The target is proteinase inhibitor I78 from Acidovorax.

Target sequence: MTACSGYGTAPGAPSSTPPAASTPPPATGQCNAQPAQFAVGQNSTSSVMESARARSGAQMARILRPGQMITKEFDAQRLNLEVDSAGKIIAVRCG

Starting antibody Fv, with each chain numbered sequentially: VH: QVKLQQSGAEFVKAGASVKLSCKTSGYTNTYYIVHWVKQSPGQGLEWIGEIRVYDDNTNYNQKFKGKATLTVDKSSSTAYMHLNSLTSEDSAVYYCTSHYRSNWSWGQGTTVTVSS VL: DIELTQSPLSLPVSLGDQASISCTSSQSLLNDYGFIYLHWYLQKPGQSPKLLIYTASNRASGVPDRFSGSGSGTDFTLKISRVEAADLGIYFCSQDFDLPITFGGGTKLEIK

Predicted structure:
């Protein structure tokens, strides 16, 4: 299994990422939105998105804008970052 | 590994348009963002904007709205930047770059030279 | 827009010297959870920029440990403990705390 490879491989090992207060990293291979809740209130820059993706354990992250038409399929490896019209993250969910 | 390969140098007249390309490889899915950056002699680096490959949405630096248009072709994994109404101020090296797994990978740059 | 001010603009050194480069942001790049969105690049002549340090203090893969980054909030420093010929070029800081992404004006590291 490659379950833990997303956290310990170079480059981009998250040694610069201070631990969120006591929230443990999620199990590898499944998205958990709770460790990524720190992103709410931040602008949706590439570095913020990657920080959120990494802490969630997701393989992918995407921005969802108000009124954006997307397919409604669920993907357990995807983090959704819902933003307002200014691009500020207002919610974080797996799917 | 992630690689970004840019198109060759452009030598164009003022008033013309140019379309630059950035072919990406090494991504396992479309959930990434391609950024474009201008480097002018003596002006350093300026972010032009970004395009999200998975849904084609863009964000532009206000300075470049109306000058630059970003598109992407998912089937060829190629991002494009169209620059219109070129002037000598548009002569620069243009880079594409992408953030993946806490690393910023850069293309090799495309030089655009605008003559009067 | 977040402005980044680098100093010095030119830094002449002898090989083997220590070098120190400053980047000051017009606003804090530290979020409420301790993440810092300040990065350092080196651009060697004729090359694209290459990431040296991400998130203020983390070396990118393959970057020697003579490079170190420090700082928090608005004031950041890149240090090179023993300058080698391969280190010569232009150093840029950059932030993506907010859009537009912005860059410092650059610091040219060159031989005295």
């Amino acid at each position: 299994m490659t379950a833990c490879s997303g956290y310990g491989t170079a480059p981009g090992a998250p040694s610069s990422t201070p631990p969120a207060a006591s929230t443990p990293p999620p199990a590898t291979g499944q998205c958990n939105a709770q460790p990524a809740q720190f992103a709410v209130g931040q602008n949706s820059t590439s570095s913020v998105m990657e920080s959120a993706r990494a802490r969630s354990g997701a393989q992918m992250a995407r921005i969802l804008r108000p009124g954006q038409m997307i397919t409604k399929e669920f993907d357990a490896q995807r983090l959704n970052l819902e933003v307002d019209s200014a691009g500020k993250i207002i919610a974080v969910r797996c799917g | 590994q992630v690689k970004l390969q840019q198109s060759g140098a452009e030598f164009v007249k003022a008033g013309a348009s140019v379309k630059l390309s950035c072919k990406t490889s090494g991504y396992t899915n479309t959930y990434y963002i391609v950024h474009w950056v201008k480097q002018s002699p003596g002006q350093g680096l300026e972010w032009i904007g970004e395009i999200r490959v998975y849904d084609d949405n863009t964000n532009y630096n206000q300075k470049f709205k109306g000058k630059a248009t970003l598109t992407v072709d998912k089937s060829s994994s190629t991002a494009y930047m169209h620059l219109n109404s070129l002037t000598s101020e548009d002569s620069a090296v243009y880079y594409c770059t992408s953030h993946y797994r806490s690393n910023w990978s850069w293309g090799q740059g495309t030089t655009v030279t605008v003559s009067s | 827009d977040i402005e980044l001010t680098q100093s010095p603009l030119s830094l002449p050194v002898s090989l083997g010297d220590q070098a120190s480069i400053s980047c000051t942001s017009s606003q804090s790049l530290l979020n409420d959870y301790g993440f810092i969105y300040l990065h350092w690049y080196l651009q060697k002549p004729g090359q694209s920029p290459k990431l040296l340090i991400y998130t203020a203090s983390n070396r990118a893969s393959g970057v020697p440990d003579r490079f170190s980054g420090s700082g928090s909030g608005t004031d950041f420093t890149l240090k090179i403990s023993r300058v080698e010929a391969a280190d010569l070029g232009i150093y840029f800081c950059s932030q993506d705390f907010d859009l537009p992404i912005t860059f410092g004006g650059g610091t040219k590291l060159e031989i005295k």

Every structure and every effect on binding described here is predicted by computation rather than measured.

## Variant 1: heavy 103 and light 99

The starting design is the first reference, meaning the best design so far. Heavy N103 has no lasting target contact, while light L99 rests against target T45. What does heavy N103->T + light L99->P do?

Result: The pair is predicted to impair binding. The binder adopts a different pose, in which neither new residue holds a contact. Losing the T45 contact may contribute, but this variant cannot separate the substitutions.

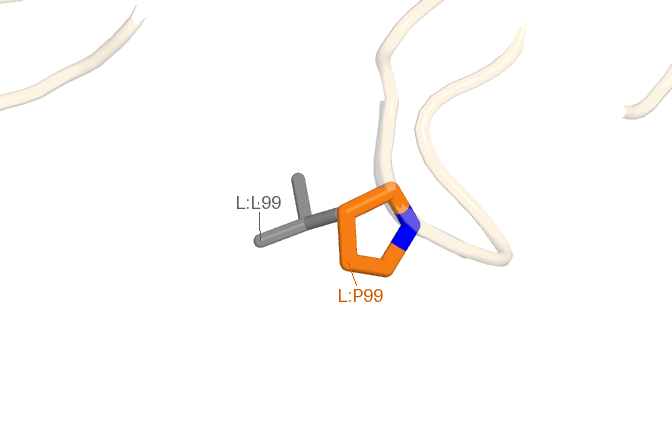
Light L99->P, with the old binder overlaid on the new pose, old side chain gray and new orange; target residues, blue in the close-ups, are too distant to appear here. These views use one predicted model apiece and draw its polar contacts as dashes; only those that persist from model to model count as bonds in the text.

## Variant 2: light 37

Light Y37, in CDR-L1, lies against target helix residues S47 and V48. How does light Y37->R fare?

Result: The predicted effect is strongly negative, and no reliable pose emerges. A flexible, charged arginine is probably a poor replacement for a ring beside these small, uncharged residues.

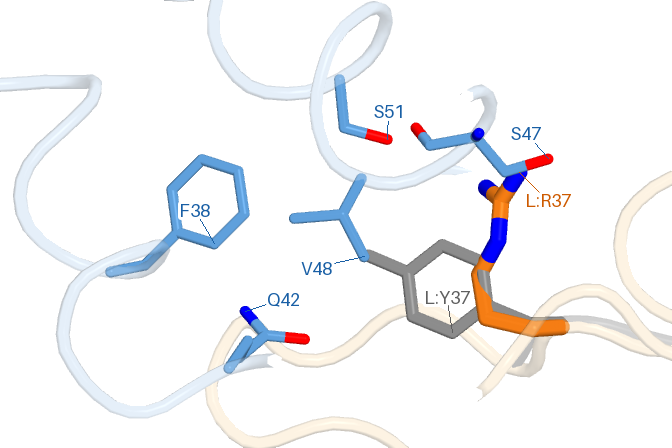
Light Y37->R, overlaid on the earlier pose near target F38, Q42, S47, V48 and S51.

## Variant 3: heavy 29 and 101

Heavy N29 touches target M60. Heavy R101 hydrogen-bonds to target Q59 and lies against target R53, another positive charge. What follows from heavy N29->S + heavy R101->Y?

Result: The variant underperforms badly in silico, and its placement is uncertain. Any benefit from removing the charge repulsion is apparently outweighed, though either substitution could be responsible.

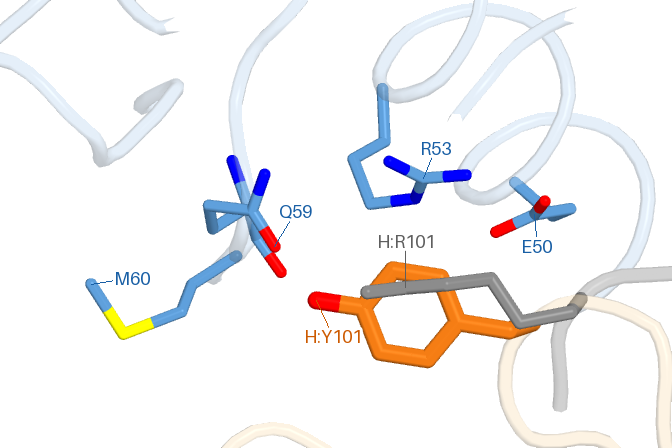
Heavy R101->Y, overlaid on the earlier pose near target E50, R53, Q59 and M60.

## Variant 4: light 37

Light Y37 contacts target S47 and V48, and phenylalanine is tyrosine without the hydroxyl. What is the effect of light Y37->F?

Result: The modelled interaction gets much weaker, with no dependable pose. The ring alone seems insufficient. The hydroxyl may serve a polar role, although the reference shows no hydrogen bond from it to the target.

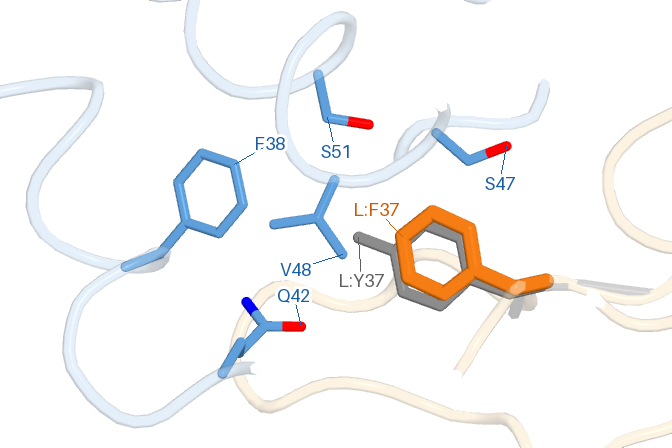
Light Y37->F, overlaid on the earlier pose near target F38, Q42, S47, V48 and S51.

## Variant 5: heavy 102

Heavy S102, in CDR-H3, only grazes target E50. What happens with heavy S102->Q?

Result: This substitution is predicted to improve binding and is carried into the new reference. The pose shifts, and Q102 lies against target P24 and E50 while its backbone hydrogen-bonds to E50. The longer polar side chain probably fills space that serine leaves open.

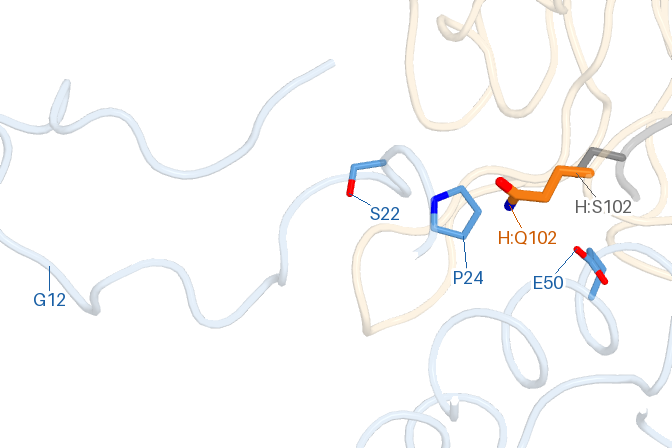
Heavy S102->Q with target G12, S22, P24 and E50.

## Variant 6: heavy 101

Heavy R101 still lies against the like-charged target R53, and now hydrogen-bonds to both the side chain and backbone of target Q59. How does heavy R101->Y perform alone?

Result: It is expected to hurt considerably. The binder takes another pose, with Y101 against target I90. The bulky ring may fit poorly between R53 and Q59, so removing a repulsive charge is not enough.

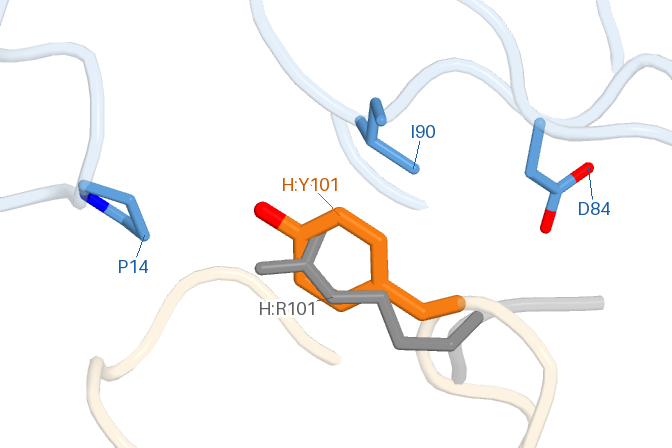
Heavy R101->Y, with the old binder overlaid on the new pose, near target P14, D84 and I90.

## Variant 7: heavy 55

Heavy D55, in CDR-H2, brushes target I63 and Q68. Heavy D55->N keeps the shape and removes the charge. What is the outcome?

Result: The predicted effect is sharply negative. The pose changes, and N55 has no persistent contact. Such faint original contacts do not explain the loss, but the negative charge may complement the nearby target R62 and R65.

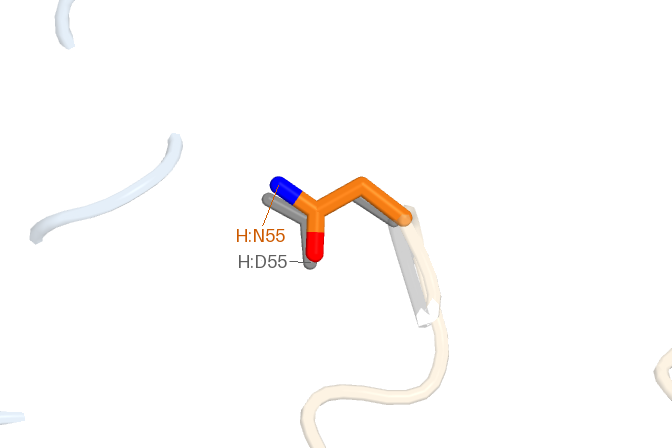
Heavy D55->N, with the old binder overlaid on the new pose and no target residue close enough to draw.

## Variant 8: heavy 104 and light 36

Heavy W104 sits against target S46, while light I36 makes no regular target contact. What comes of heavy W104->S + light I36->Y?

Result: The pair is predicted to impair binding severely, leaving no trustworthy pose. Serine may leave a gap at S46, or tyrosine may disturb CDR-L1; the two possibilities remain unresolved.

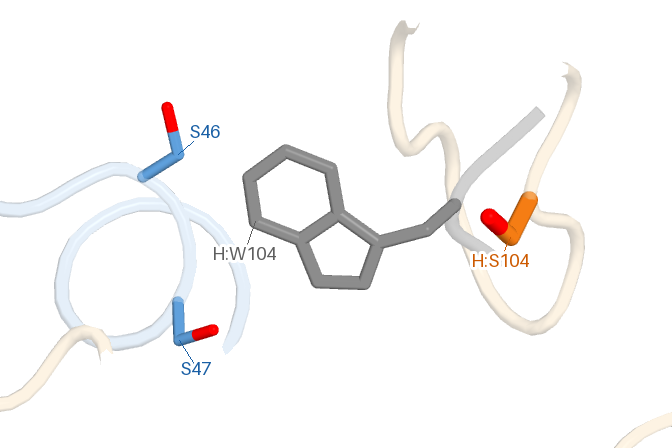
Heavy W104->S, overlaid on the earlier pose near target S46 and S47.

## Variant 9: light 55 and 98

Light T55 has no stable target contact, and light D98 hydrogen-bonds to target N43. How does light T55->L + light D98->L compare with the reference?

Result: It underperforms by a wide margin in silico and cannot be placed reliably. Leucine's side chain cannot make the bond to N43, a plausible cause, although position 55 may also contribute.

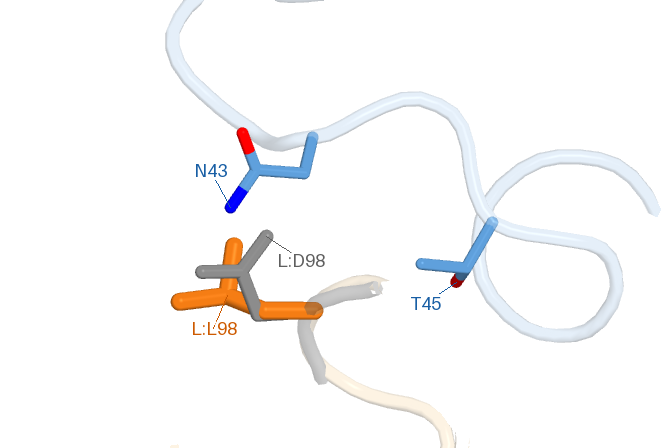
Light D98->L, overlaid on the earlier pose near target N43 and T45.

## Variant 10: heavy 54

Heavy Y54 lies along target R62 and hydrogen-bonds to the backbone of target I63. What does heavy Y54->Q do?

Result: The modelled interaction gets far weaker. Q54 keeps the backbone bond but loses R62. As the pose shifts, heavy I33 leaves target M49, and light N31 and D96 lose their close fit with target Q42 and T45. The ring against arginine thus seems to matter more than the hydrogen bond.

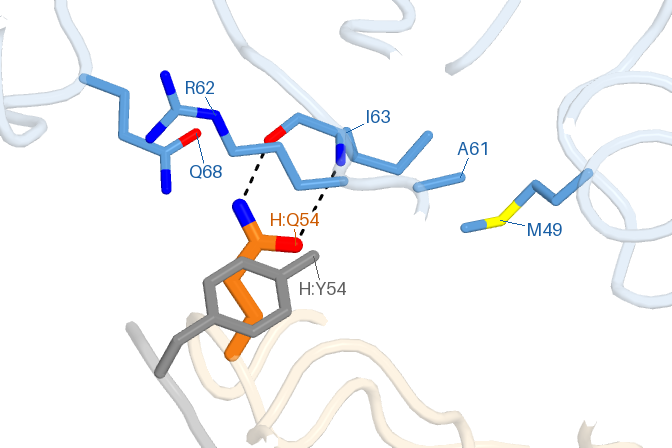
Heavy Y54->Q with target M49, A61, R62, I63 and Q68.

## Variant 11: light 37 and 57

In this reference, light Y37 hydrogen-bonds to target Q42 as well as touching S47 and V48. Light S57 has no consistent contact. What is the effect of light Y37->F + light S57->W?

Result: The combination is expected to hurt greatly. In a shifted pose, W57 reaches target S16 and P18, but F37 retains only V48, and heavy H99 loses its bond to the backbone of target S46. Together with variant 4, this points to the missing hydroxyl.

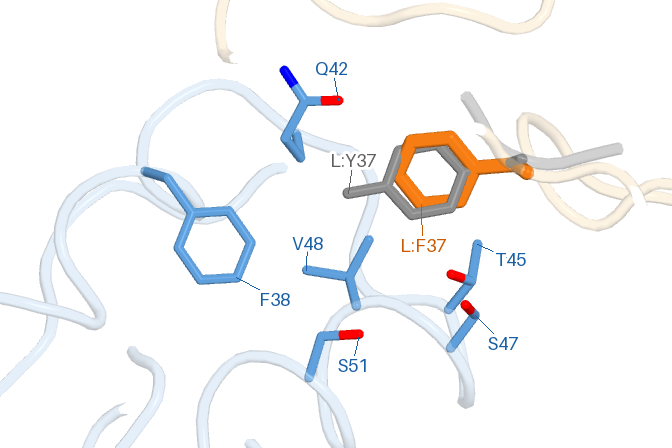
Light Y37->F with target F38, Q42, T45, S47, V48 and S51.

## Variant 12: light 99

Light L99, in CDR-L3, contacts target T45. What happens with light L99->P by itself?

Result: The predicted effect is heavily negative. As in variant 1, the pose differs and P99 makes no lasting contact. Proline probably lacks the reach to cover T45 and may also distort the loop.

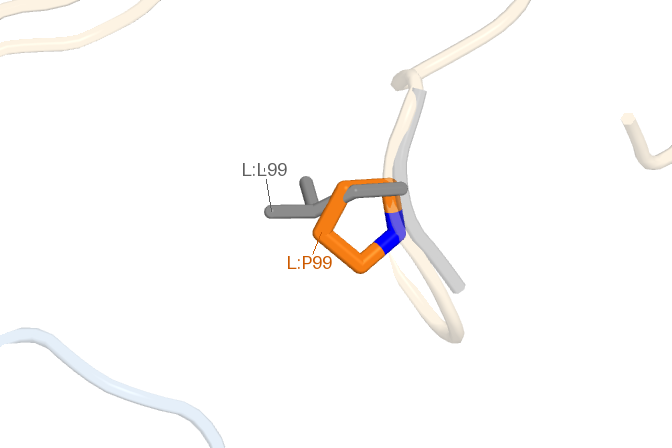
Light L99->P, with the old binder overlaid on the new pose and no target residue within drawing range.

## Variant 13: light 96

Light D96 nestles against target T45 and S47. Its backbone hydrogen-bonds to T45, and it bonds to both the side chain and backbone of S47. How does light D96->N fare?

Result: It is predicted to impair binding markedly, and no credible pose is found. Aspartate offers two oxygen acceptors, whereas asparagine swaps one for a donor, which likely disrupts the network around S47.

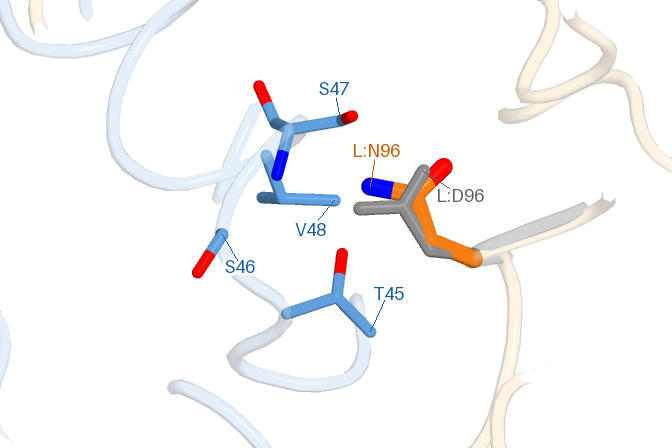
Light D96->N, overlaid on the earlier pose near target T45, S46, S47 and V48.

## Variant 14: heavy 57 and light 99

Heavy N57 touches and hydrogen-bonds to target R65, while light L99 meets target T45. What follows from heavy N57->Y + light L99->W?

Result: The variant outperforms the reference in silico and replaces it, with both substitutions kept. Y57 lies against R65 without the hydrogen bond, and W99 spreads over target N43, S44, T45 and G87. Broader aromatic contact is a likely reason, though neither substitution can be credited alone.

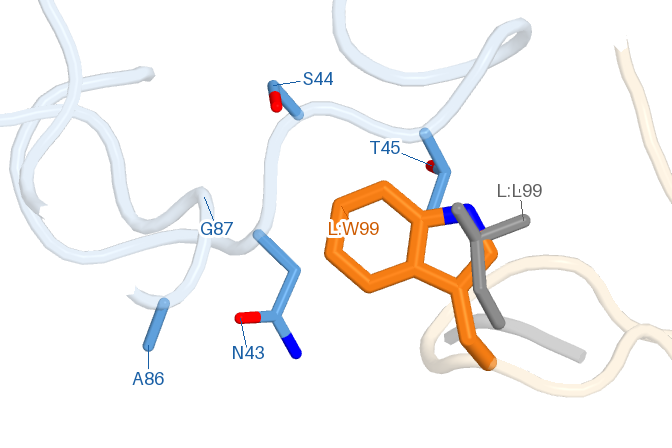
Light L99->W with target N43, S44, T45, A86 and G87.

## Variant 15: heavy 52 and 99

Heavy R52 touches target I63 and sits near the like-charged target R65. Heavy H99 contacts target S46, S47 and E50 and hydrogen-bonds to the S46 backbone. What does heavy R52->D + heavy H99->Y do?

Result: The modelled interaction gets stronger, and both substitutions enter the reference. D52 forms a salt bridge with R65, while Y99 keeps the helix contacts without the hydrogen bond. The pose shifts, and heavy Y54 trades its bond to the I63 backbone for one to target R62. Turning repulsion into attraction is an appealing explanation, but Y99 may share the credit.

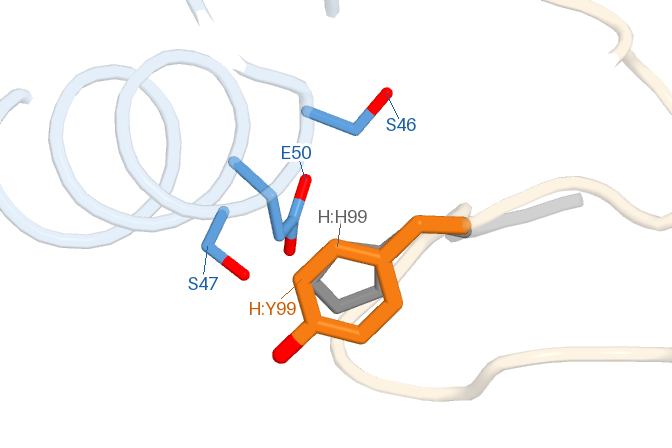
Heavy H99->Y with target S46, S47 and E50.

## Variant 16: heavy 101 and light 33

Heavy R101 remains near target R53 and bonds to the backbone of target Q59. Light Y33 rests on target F38. What comes of heavy R101->P + light Y33->S?

Result: Predicted binding is essentially unchanged, so the reference stays. P101 touches target R53, Q59 and M60, and S33 still meets F38. In the shifted pose, heavy Y99 gains target M49 and a bond to E50 but loses S47, while heavy N29 and Y31 lose target M60 and A61, respectively. Gains and losses may cancel.

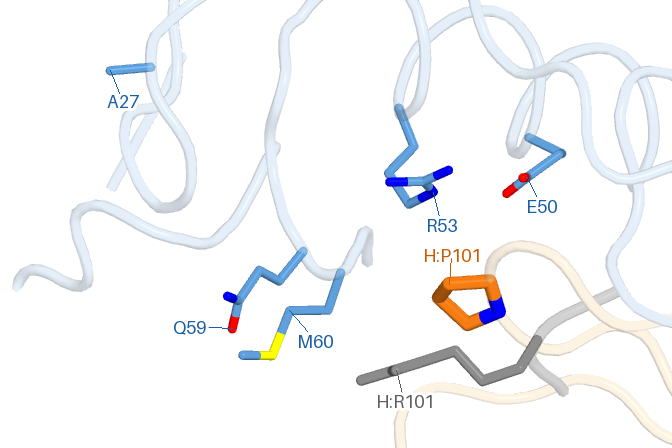
Heavy R101->P with target A27, E50, R53, Q59 and M60.

## Variant 17: heavy 31 and light 96

Heavy Y31, in CDR-H1, covers target M60, A61, R62 and R78 and hydrogen-bonds to R78. Light D96 holds its network with target T45 and S47. How does heavy Y31->K + light D96->N perform?

Result: The pair is expected to hurt substantially and yields no convincing pose. Light D96->N did this alone in variant 13. Lysine near two target arginines looks unfavorable too, but its effect is not isolated.

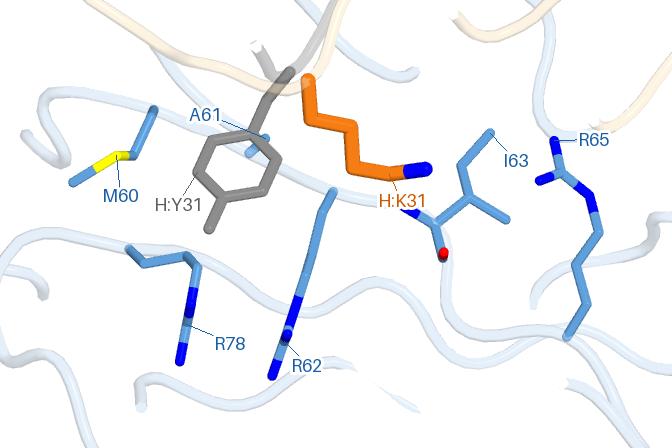
Heavy Y31->K, overlaid on the earlier pose near target M60, A61, R62, I63, R65 and R78.

## The overall best design

Variant 15 is the best, carrying heavy R52->D + heavy N57->Y + heavy H99->Y + heavy S102->Q + light L99->W. It far outperforms the starting design in silico, and its interface is predicted with confidence.

Final sequence: VH: QVKLQQSGAEFVKAGASVKLSCKTSGYTNTYYIVHWVKQSPGQGLEWIGEIDVYDDYTNYNQKFKGKATLTVDKSSSTAYMHLNSLTSEDSAVYYCTSYYRQNWSWGQGTTVTVSS VL: DIELTQSPLSLPVSLGDQASISCTSSQSLLNDYGFIYLHWYLQKPGQSPKLLIYTASNRASGVPDRFSGSGSGTDFTLKISRVEAADLGIYFCSQDFDWPITFGGGTKLEIK

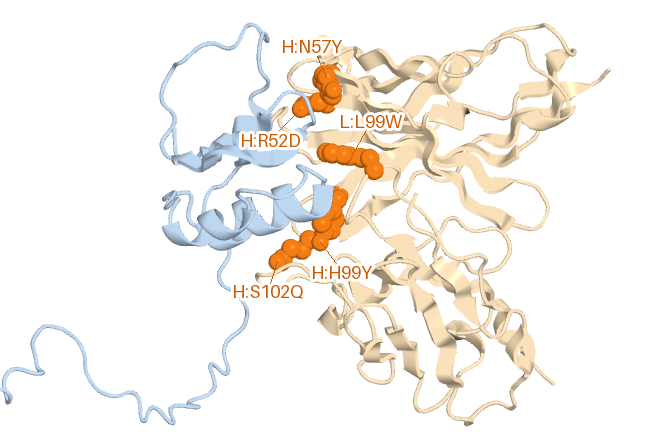
The whole final complex, with the target pale blue, the binder pale orange and side chains that differ from the start as orange spheres.

Around target Q42 to E50, the predictions favor precise polar partners supported by rings. Light 96 prefers aspartate for S47, and light 37 prefers tyrosine, whose hydroxyl reaches Q42. Glutamine at heavy 102 suits E50. With less direct evidence, the predictions also support light D98 at N43, light W99 over the neighboring loop, and heavy Y99 and W104 against the helix.

At target R62, R65 and R78, they favor acidic and aromatic side chains. Heavy D52 and D55 both form salt bridges with R65 in the final model, while heavy Y31, Y54 and Y57 lie against the arginines. The clearest evidence is for D55 and Y54, each tested alone.

The predictions argue against replacing heavy D55 or light D96 with asparagine, light Y37 with phenylalanine or arginine, or heavy Y54 with glutamine. They also disfavor proline at light 99 and tyrosine at heavy 101, although heavy 101 tolerates proline when paired with light S33.